Student: The target is a DUF4833 domain-containing protein from Trichomonas vaginalis, and the binder is a nanobody.

Target sequence: MTQEKVSYELFRFTKSENKNYVVYEVVMKKDDPTKMDTVHGYWVLGQTDGSIEELNWFEKKFGYGIQIDKVEEDKITFHCVAIKYFVLICEKAGDKYQCRTEIDGVQAYISSIYIDVTTVILIKPVIHSITVTGHAVDDGREVKQVIVPNKK

Starting nanobody: QVQLVESGGGLVQAGGSLKVSCAASGRTFGQYHNAWFRQAPGKEREFVSGILTDGSTGYADSVKGRFTISRDNTKNTVSLQMDSLKPEDTAVYYCAAVDTVFSSNLRFFFPDYWGQGTQVTVSS

Folding the sequences together gives this model.
Amino acid sequence: MTQEKVSYELFRFTKSENKNYVVYEVVMKKDDPTKMDTVHGYWVLGQTDGSIEELNWFEKKFGYGIQIDKVEEDKITFHCVAIKYFVLICEKAGDKYQCRTEIDGVQAYISSIYIDVTTVILIKPVIHSITVTGHAVDDGREVKQVIVPNKK
Amino acid sequence: QVQLVESGGGLVQAGGSLKVSCAASGRTFGQYHNAWFRQAPGKEREFVSGILTDGSTGYADSVKGRFTISRDNTKNTVSLQMDSLKPEDTAVYYCAAVDTVFSSNLRFFFPDYWGQGTQVTVSS
């Protein structure tokens, strides 16, 4: 029997160089779609035809992948592998699944990560900044944090 | 700093086997995760295989079951054994390294260091 996945989009990771982006989604359990199973990331190839591709092993380990830290009945704690101190909690907020994290000192539901990067083939990418955008848990106002890479 | 030098490329018939190797010089080999990438004519560079410092390995779907990555700690080399080769495997193969020291706060999917590449050609 062909399997249908129930999932909800949480946020996107977009970049300056082209229209390809990564979608992060919560995947629900097959036998109980009210319960969260995992968080999964995948490419949308917006630069070409909008097709969907899985992250490869390298991207999962060193780039756009995530690491599940803890799975509880009503929340999943995880982080982006590229930004270990950036911890996210996926939970149900009202009728939606959202990821809570700290943005500029404020507890917020993340909506996007944008990376300002220049990539030259065969050369390590130069990261100029990362912008994290979300909406404050307390009043829903938009919050942003701009992160400049630590070069130490 | 590390320099990576690939060797072992060549011409092989479809169905055959070939082993490419990568020797690292400079800093300690144990500081780097290693990977192989390849680039075929007219295509973008793609991930082939990787090995972490803890020995865990990963493969692109197109090569699983046919390719085996390994590391020789006594010679500071990483090797890719390629079996059941197909014409589609024809490419320049690049050895790459990810520096575990410099990427602790922000790590991105591009390797920090690359070799110059070795040509693998699979004839039908």

What is the site like?

Tutor: It is largely hydrophobic. A target helix presents Trp57, Phe58 and Phe62 to the nanobody's framework and CDR loops, while CDR3 also reaches target strand and loop residues, including Ile115, Pro125, Ile130 and Pro149. Numbering is sequential along each chain, not by an antibody scheme. All structures and outcomes here are computed predictions, untested by experiment.

Student: What is the expected binding outcome of mutating the binder's Phe110 to Tyr and Pro111 to Ile?

Tutor: Probably much diminished binding. These CDR3 residues originally rest against target Pro125 and Phe58, respectively. The variant has no reliable pose, so the added hydroxyl and the lost proline rigidity both remain suspects.

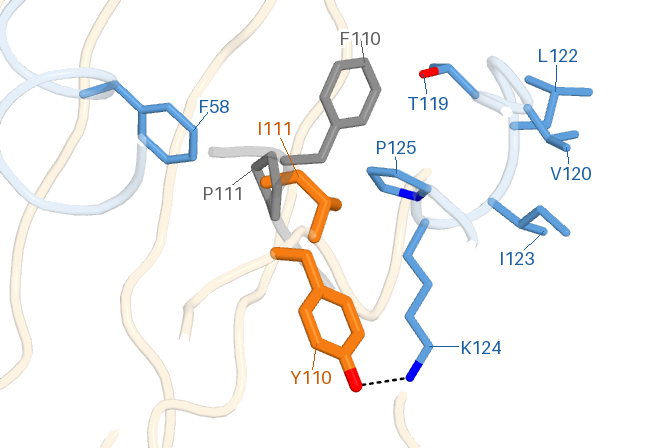
Phe110 to Tyr and Pro111 to Ile near target Phe58 and Pro125, with old side chains gray, new ones orange and target residues blue. Only one of the repeated predictions is pictured each time, with dashes for its possible hydrogen bonds; the text follows the consensus of the predictions, so the two can differ.

Student: Summarise the binding consequence of Val98 to Ile with Phe109 to Leu.

Tutor: Enhanced binding is predicted, and this becomes the working design. Ile98 still meets target Phe58 and Phe62. Leu109 keeps the backbone hydrogen bond to target Phe62 and the packing against Gly63 and Tyr64. With the same partners, the gain may reflect a better fit, though neither mutation is isolated.

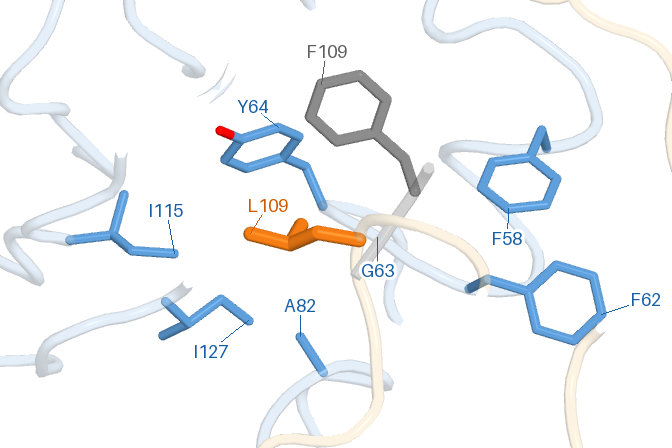
Phe109 to Leu beside target Phe62, Gly63 and Tyr64.

Student: Is it correct that Phe108 to Pro with Phe110 to Pro outperforms the working design?

Tutor: No, it is predicted to underperform badly, with no dependable pose. The rings had touched target Gly63, Ala82 and Pro125. Two prolines remove that aromatic surface and may distort CDR3.

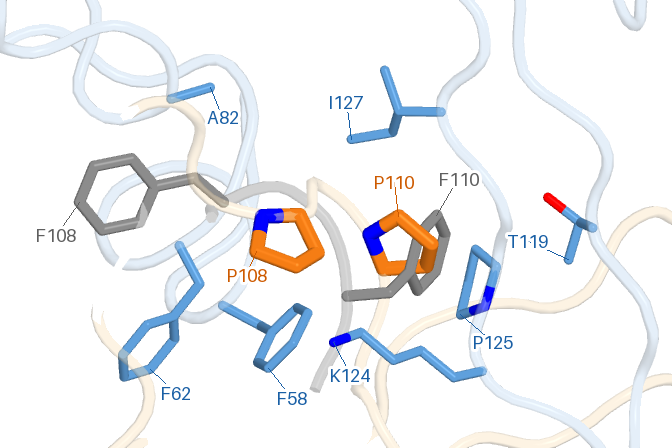
Phe108 to Pro and Phe110 to Pro near target Ala82 and Pro125.

Student: Are Thr57 to Leu, Ile98 to Tyr and Asn105 to Asp bad news for binding?

Tutor: Yes, very bad news in the prediction. Positions 57 and 98 keep their partners. However, binder Asn105 had hydrogen-bonded to the backbone of target Lys84, Val148 and Asn150, whereas Asp105 only lies against target Tyr85. Aspartate's side chain cannot donate hydrogen bonds, which plausibly contributes.

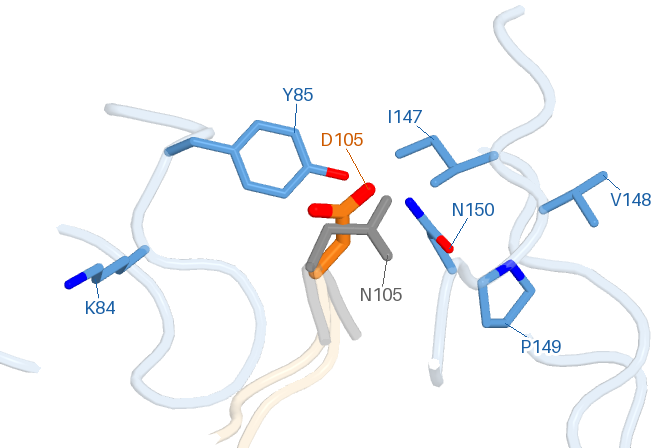
Asn105 to Asp among target Lys84, Tyr85, Val148 and Asn150.

Student: Does Phe108 to Leu with Leu109 to Trp strengthen the binder's hold?

Tutor: No, predicted binding stays roughly where it was, so neither is kept. Leu108 reaches target Ile115, Pro125 and Ile127, while Trp109 keeps its backbone bond but shifts its packing from target Gly63 and Tyr64 to Phe62. Gains and losses may cancel.

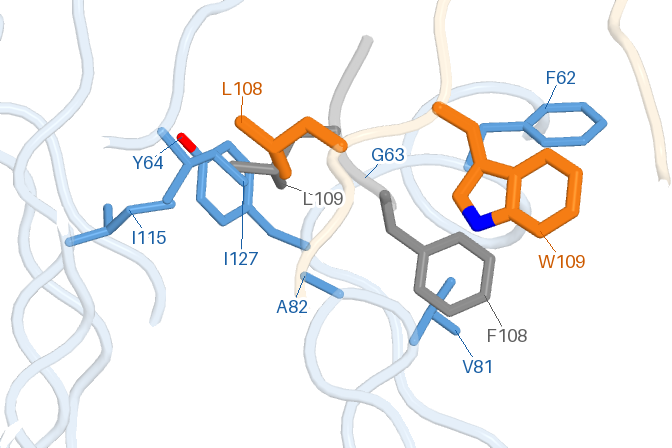
Phe108 to Leu and Leu109 to Trp near target Phe62, Tyr64 and Ile115.

Student: What outcome is expected from Leu52 to Phe, Tyr59 to Gln and Ile98 to Met?

Tutor: Probably far weaker binding. Binder Leu52 and Ile98 had fitted against the target helix's aromatic rings, while binder Tyr59 only grazed target Trp57. The new shapes may fit poorly, but there is no trustworthy pose to check.

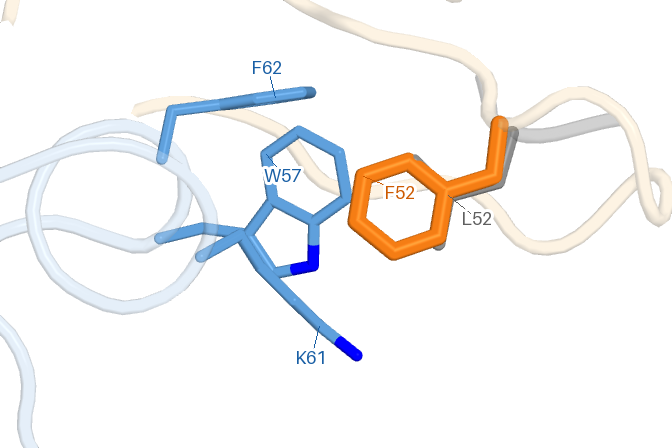
Leu52 to Phe beside target Trp57, Lys61 and Phe62.

Student: Sum up what Ser104 to Asp with Phe110 to Arg does to binding.

Tutor: Sharply reduced binding is predicted, and the placement becomes uncertain. Ser104 had little contact to lose, but Phe110 covered target Pro125, a nonpolar ring that probably suits a charged arginine poorly.

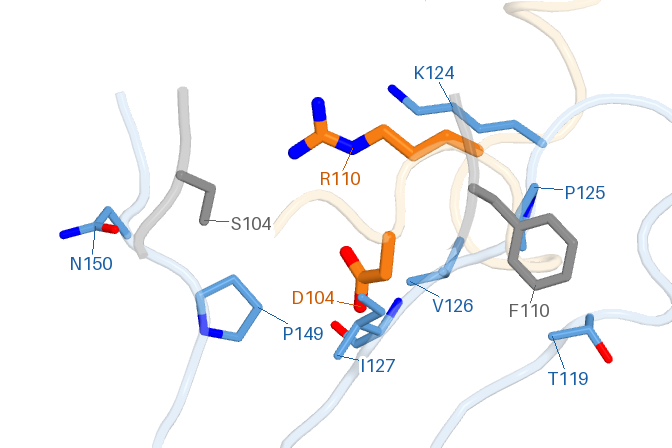
Ser104 to Asp and Phe110 to Arg, laid onto the earlier design's pose, near target Pro125 and Asn150.

Student: Does the variant with Gly50 to Glu, Leu106 to Tyr and Leu109 to Val outperform the working design?

Tutor: No, its computed binding falls far short, with no settled pose. Gly50 skimmed target Trp57, Leu106 nestled among target Ile83, Ile130 and Ile147, and Leu109 met target Tyr64. Added charge, added bulk or shortened reach could each be responsible.

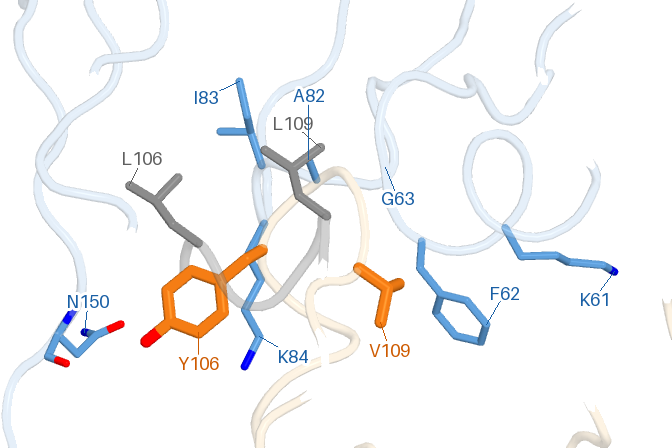
Leu106 to Tyr and Leu109 to Val, laid onto the earlier design's pose, near target Phe62 and Ile83.

Student: Is Gly58 to Ser with Leu106 to Lys bad news?

Tutor: Yes, predicted binding drops steeply, and no pose is convincing. Gly58 only brushed target Trp57. The likelier cause is lysine, since burying its charge among the target isoleucines around position 106 would be costly.

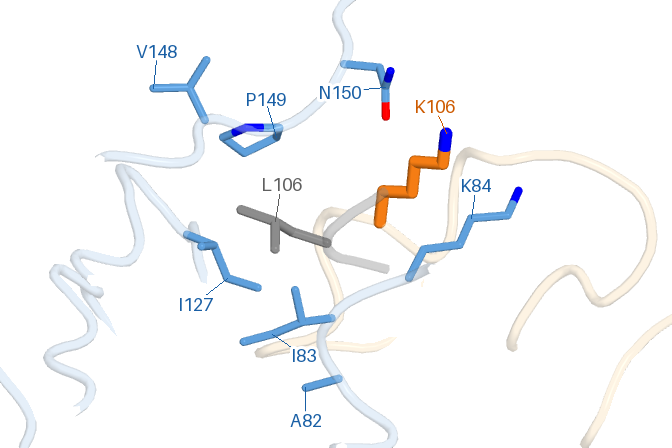
Leu106 to Lys, laid onto the earlier design's pose, near target Ile83, Ile127 and Pro149.

Student: Does Ser56 to Asp with Leu106 to Ile strengthen the hold?

Tutor: Yes, predicted binding strengthens, and both join the working design. In CDR2, Ser56 had no steady partner, whereas Asp56 forms a salt bridge with target Lys61. Ile106 stays in the hydrophobic patch, trading target Ile83 and Val148 for Ile127. Either mutation, or both, could supply the gain.

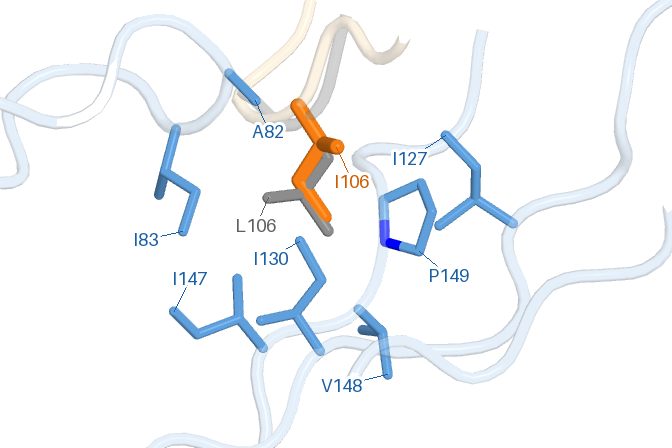
Leu106 to Ile among target Ile83, Ile127, Ile130 and Ile147.

Student: What should I expect from Phe102 to Leu, Ser104 to Tyr and Phe108 to Ile?

Tutor: Probably improved binding, and all three carry forward. Leu102 gives up contact with target Lys84, but binder Ser103 gains hydrogen bonds to that lysine and target Asn150. Tyr104 remains peripheral, and Ile108 keeps its predecessor's partners except target Ile127. The benefit may come from the loop settling differently.

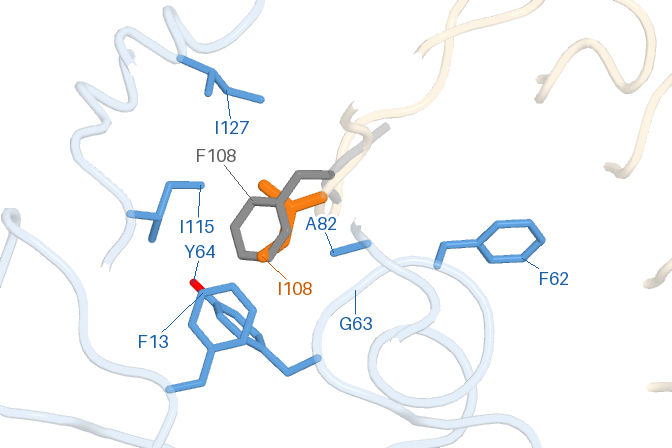
Phe108 to Ile near target Tyr64, Ala82, Ile115 and Ile127.

Student: Summarise the consequence of Gly50 to Phe, Asn105 to Thr and Phe110 to Ile.

Tutor: Greatly reduced binding is expected, without a credible pose. The mutations could crowd target Trp57, disrupt binder Asn105's hydrogen bonds and loosen the packing on target Lys124 and Pro125, but their effects cannot be separated.

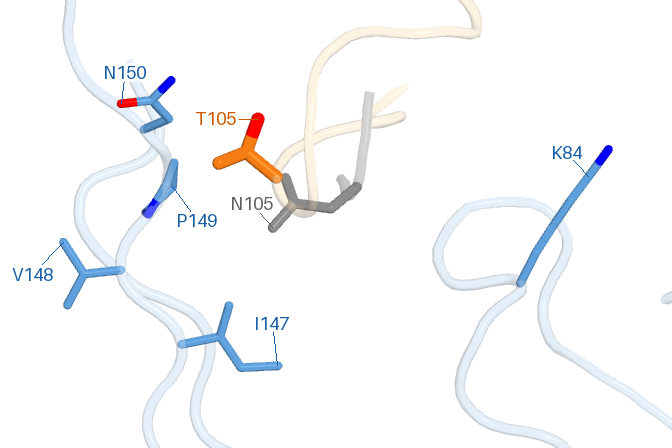
Asn105 to Thr near target Lys84, Val148 and Asn150.

Student: Is it correct that Leu52 to Asp with Ile106 to Leu outperforms the working design?

Tutor: No, it is predicted to do far worse. Asp52 gains a salt bridge with target Lys61 but loses the packing against target Phe62. Leu106 simply recovers the contacts it had in an earlier working design, so I suspect position 52, where a charge pair may not repay lost hydrophobic contact.

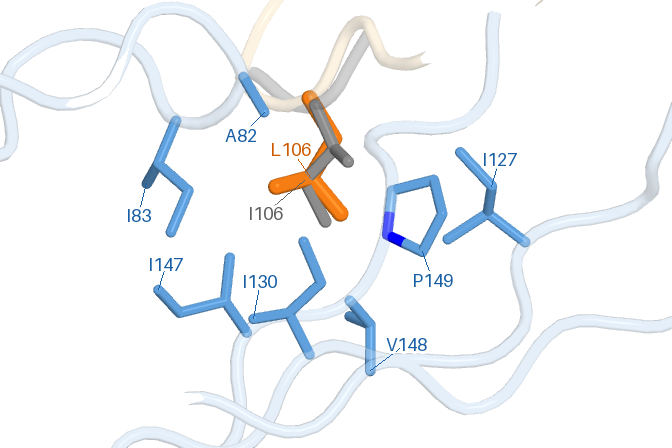
Ile106 to Leu among target Ile83, Ile130 and Val148.

Student: Are Leu52 to Phe, Ile98 to Thr and Leu109 to Arg bad news?

Tutor: Yes, modelled binding is much poorer, and the binder cannot be placed reliably. All three original residues touched the target helix. Polar threonine and charged arginine seem ill suited to target Phe58, and the larger ring at 52 may also interfere.

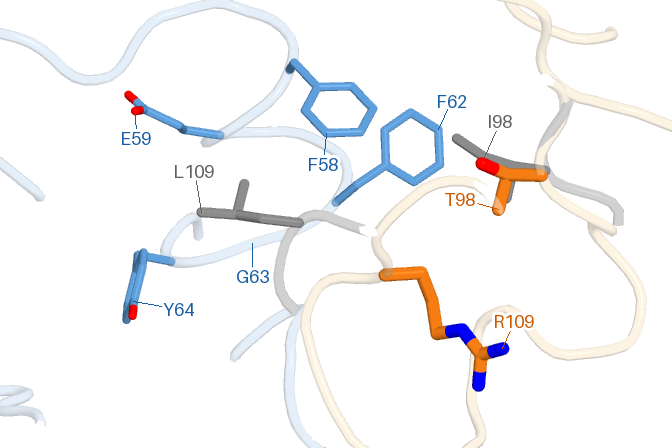
Leu109 to Arg and Ile98 to Thr, laid onto the earlier design's pose, near target Phe58 and Phe62.

Student: Does Ile98 to Val with Tyr104 to Val tighten the hold?

Tutor: No, predicted binding gets much weaker. The shorter Val98 loses target Phe62. Val104 gains a backbone hydrogen bond with target Asn150, but binder Ser103 loses its bonds, and binder Arg107 approaches the like-charged target Lys84. The cost may be spread along CDR3.

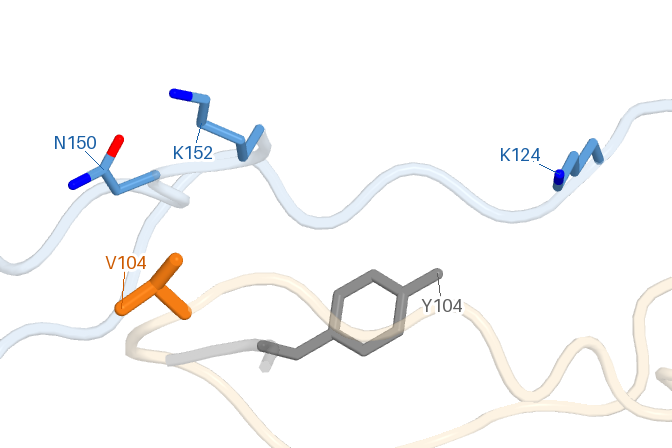
Tyr104 to Val near target Lys124, Asn150 and Lys152.

Student: What is the expected outcome of Asn105 to Ser with Leu109 to Trp?

Tutor: Probably greatly diminished binding. Ser105 still bonds to target Lys84 and Asn150 but loses the bond to Val148 and the packing on Pro149. Trp109 keeps most contacts and was tolerated in an earlier combination, which points tentatively to serine.

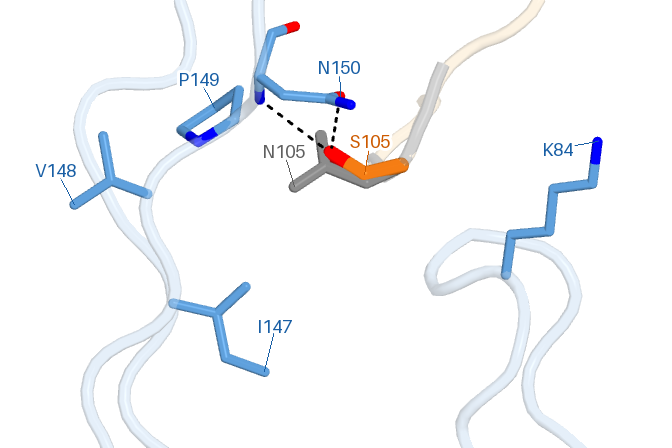
Asn105 to Ser beside target Val148, Pro149 and Asn150.

Student: Summarise the effect of Tyr59 to Phe, Ile98 to Val and Ser103 to Gly.

Tutor: Essentially unaltered binding is predicted, and the working design stays. Phe59 still skims target Trp57, Val98 keeps target Phe62 but loses Phe58, and Gly103 keeps only the backbone bond to target Asn150. Valine can thus be tolerated at 98, suggesting that Val104 mattered in the earlier drop.

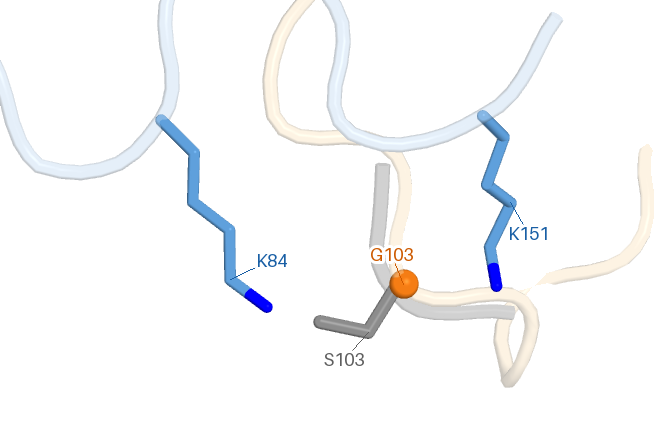
Ser103 to Gly near target Lys84 and Lys151.

Student: Does Ile51 to Trp with Asn105 to Tyr outperform the working design?

Tutor: No, it is predicted to underperform. Position 51 hardly reaches target Trp57 either way. Tyr105 retains the backbone bond with target Lys84 and leans on Tyr85 and Ile147, but that apparently does not replace the hydrogen bonds to target Val148 and Asn150.

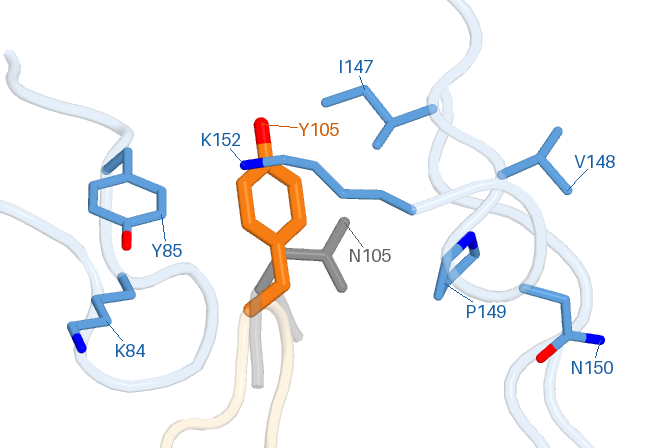
Asn105 to Tyr among target Lys84, Tyr85, Ile147 and Asn150.

Student: Which design comes out best overall?

Tutor: The one carrying Ser56 to Asp, Val98 to Ile, Phe102 to Leu, Ser104 to Tyr, Leu106 to Ile, Phe108 to Ile and Phe109 to Leu. It is predicted to bind far better than the start, with a confidently modelled interface.

Final sequence: QVQLVESGGGLVQAGGSLKVSCAASGRTFGQYHNAWFRQAPGKEREFVSGILTDGDTGYADSVKGRFTISRDNTKNTVSLQMDSLKPEDTAVYYCAAIDTVLSYNIRILFPDYWGQGTQVTVSS

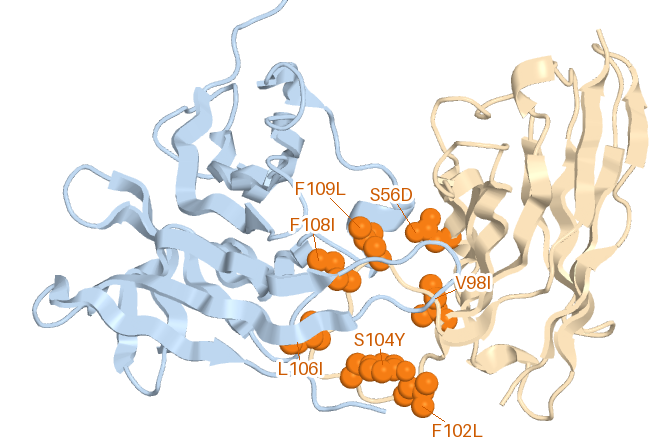
The whole final complex, with the target pale blue, the binder pale orange and side chains that differ from the start as orange spheres.

Student: So what does this target want from a binder?

Tutor: The predictions favor well-fitted hydrophobic side chains in two areas. Binder Phe37, Phe47, Leu52, Ile98, Leu109 and Pro111, joined by His33, cover the target's aromatic helix. Binder Ile106, Ile108 and Phe110 cover its isoleucine-rich strands and neighboring loops. Medium-sized aliphatic residues serve well at 106, 108 and 109.

They also favor specific polar contacts: binder Asp56 opposite target Lys61, and Asn105 bonding to the target backbone. Every variant replacing Leu52, Asn105 or Phe110 fares worse, though always alongside other mutations, so those are safest kept. The predictions argue against adding prolines at 108 and 110, and against charges at 52, 106, 109 or 110, even where a salt bridge can form.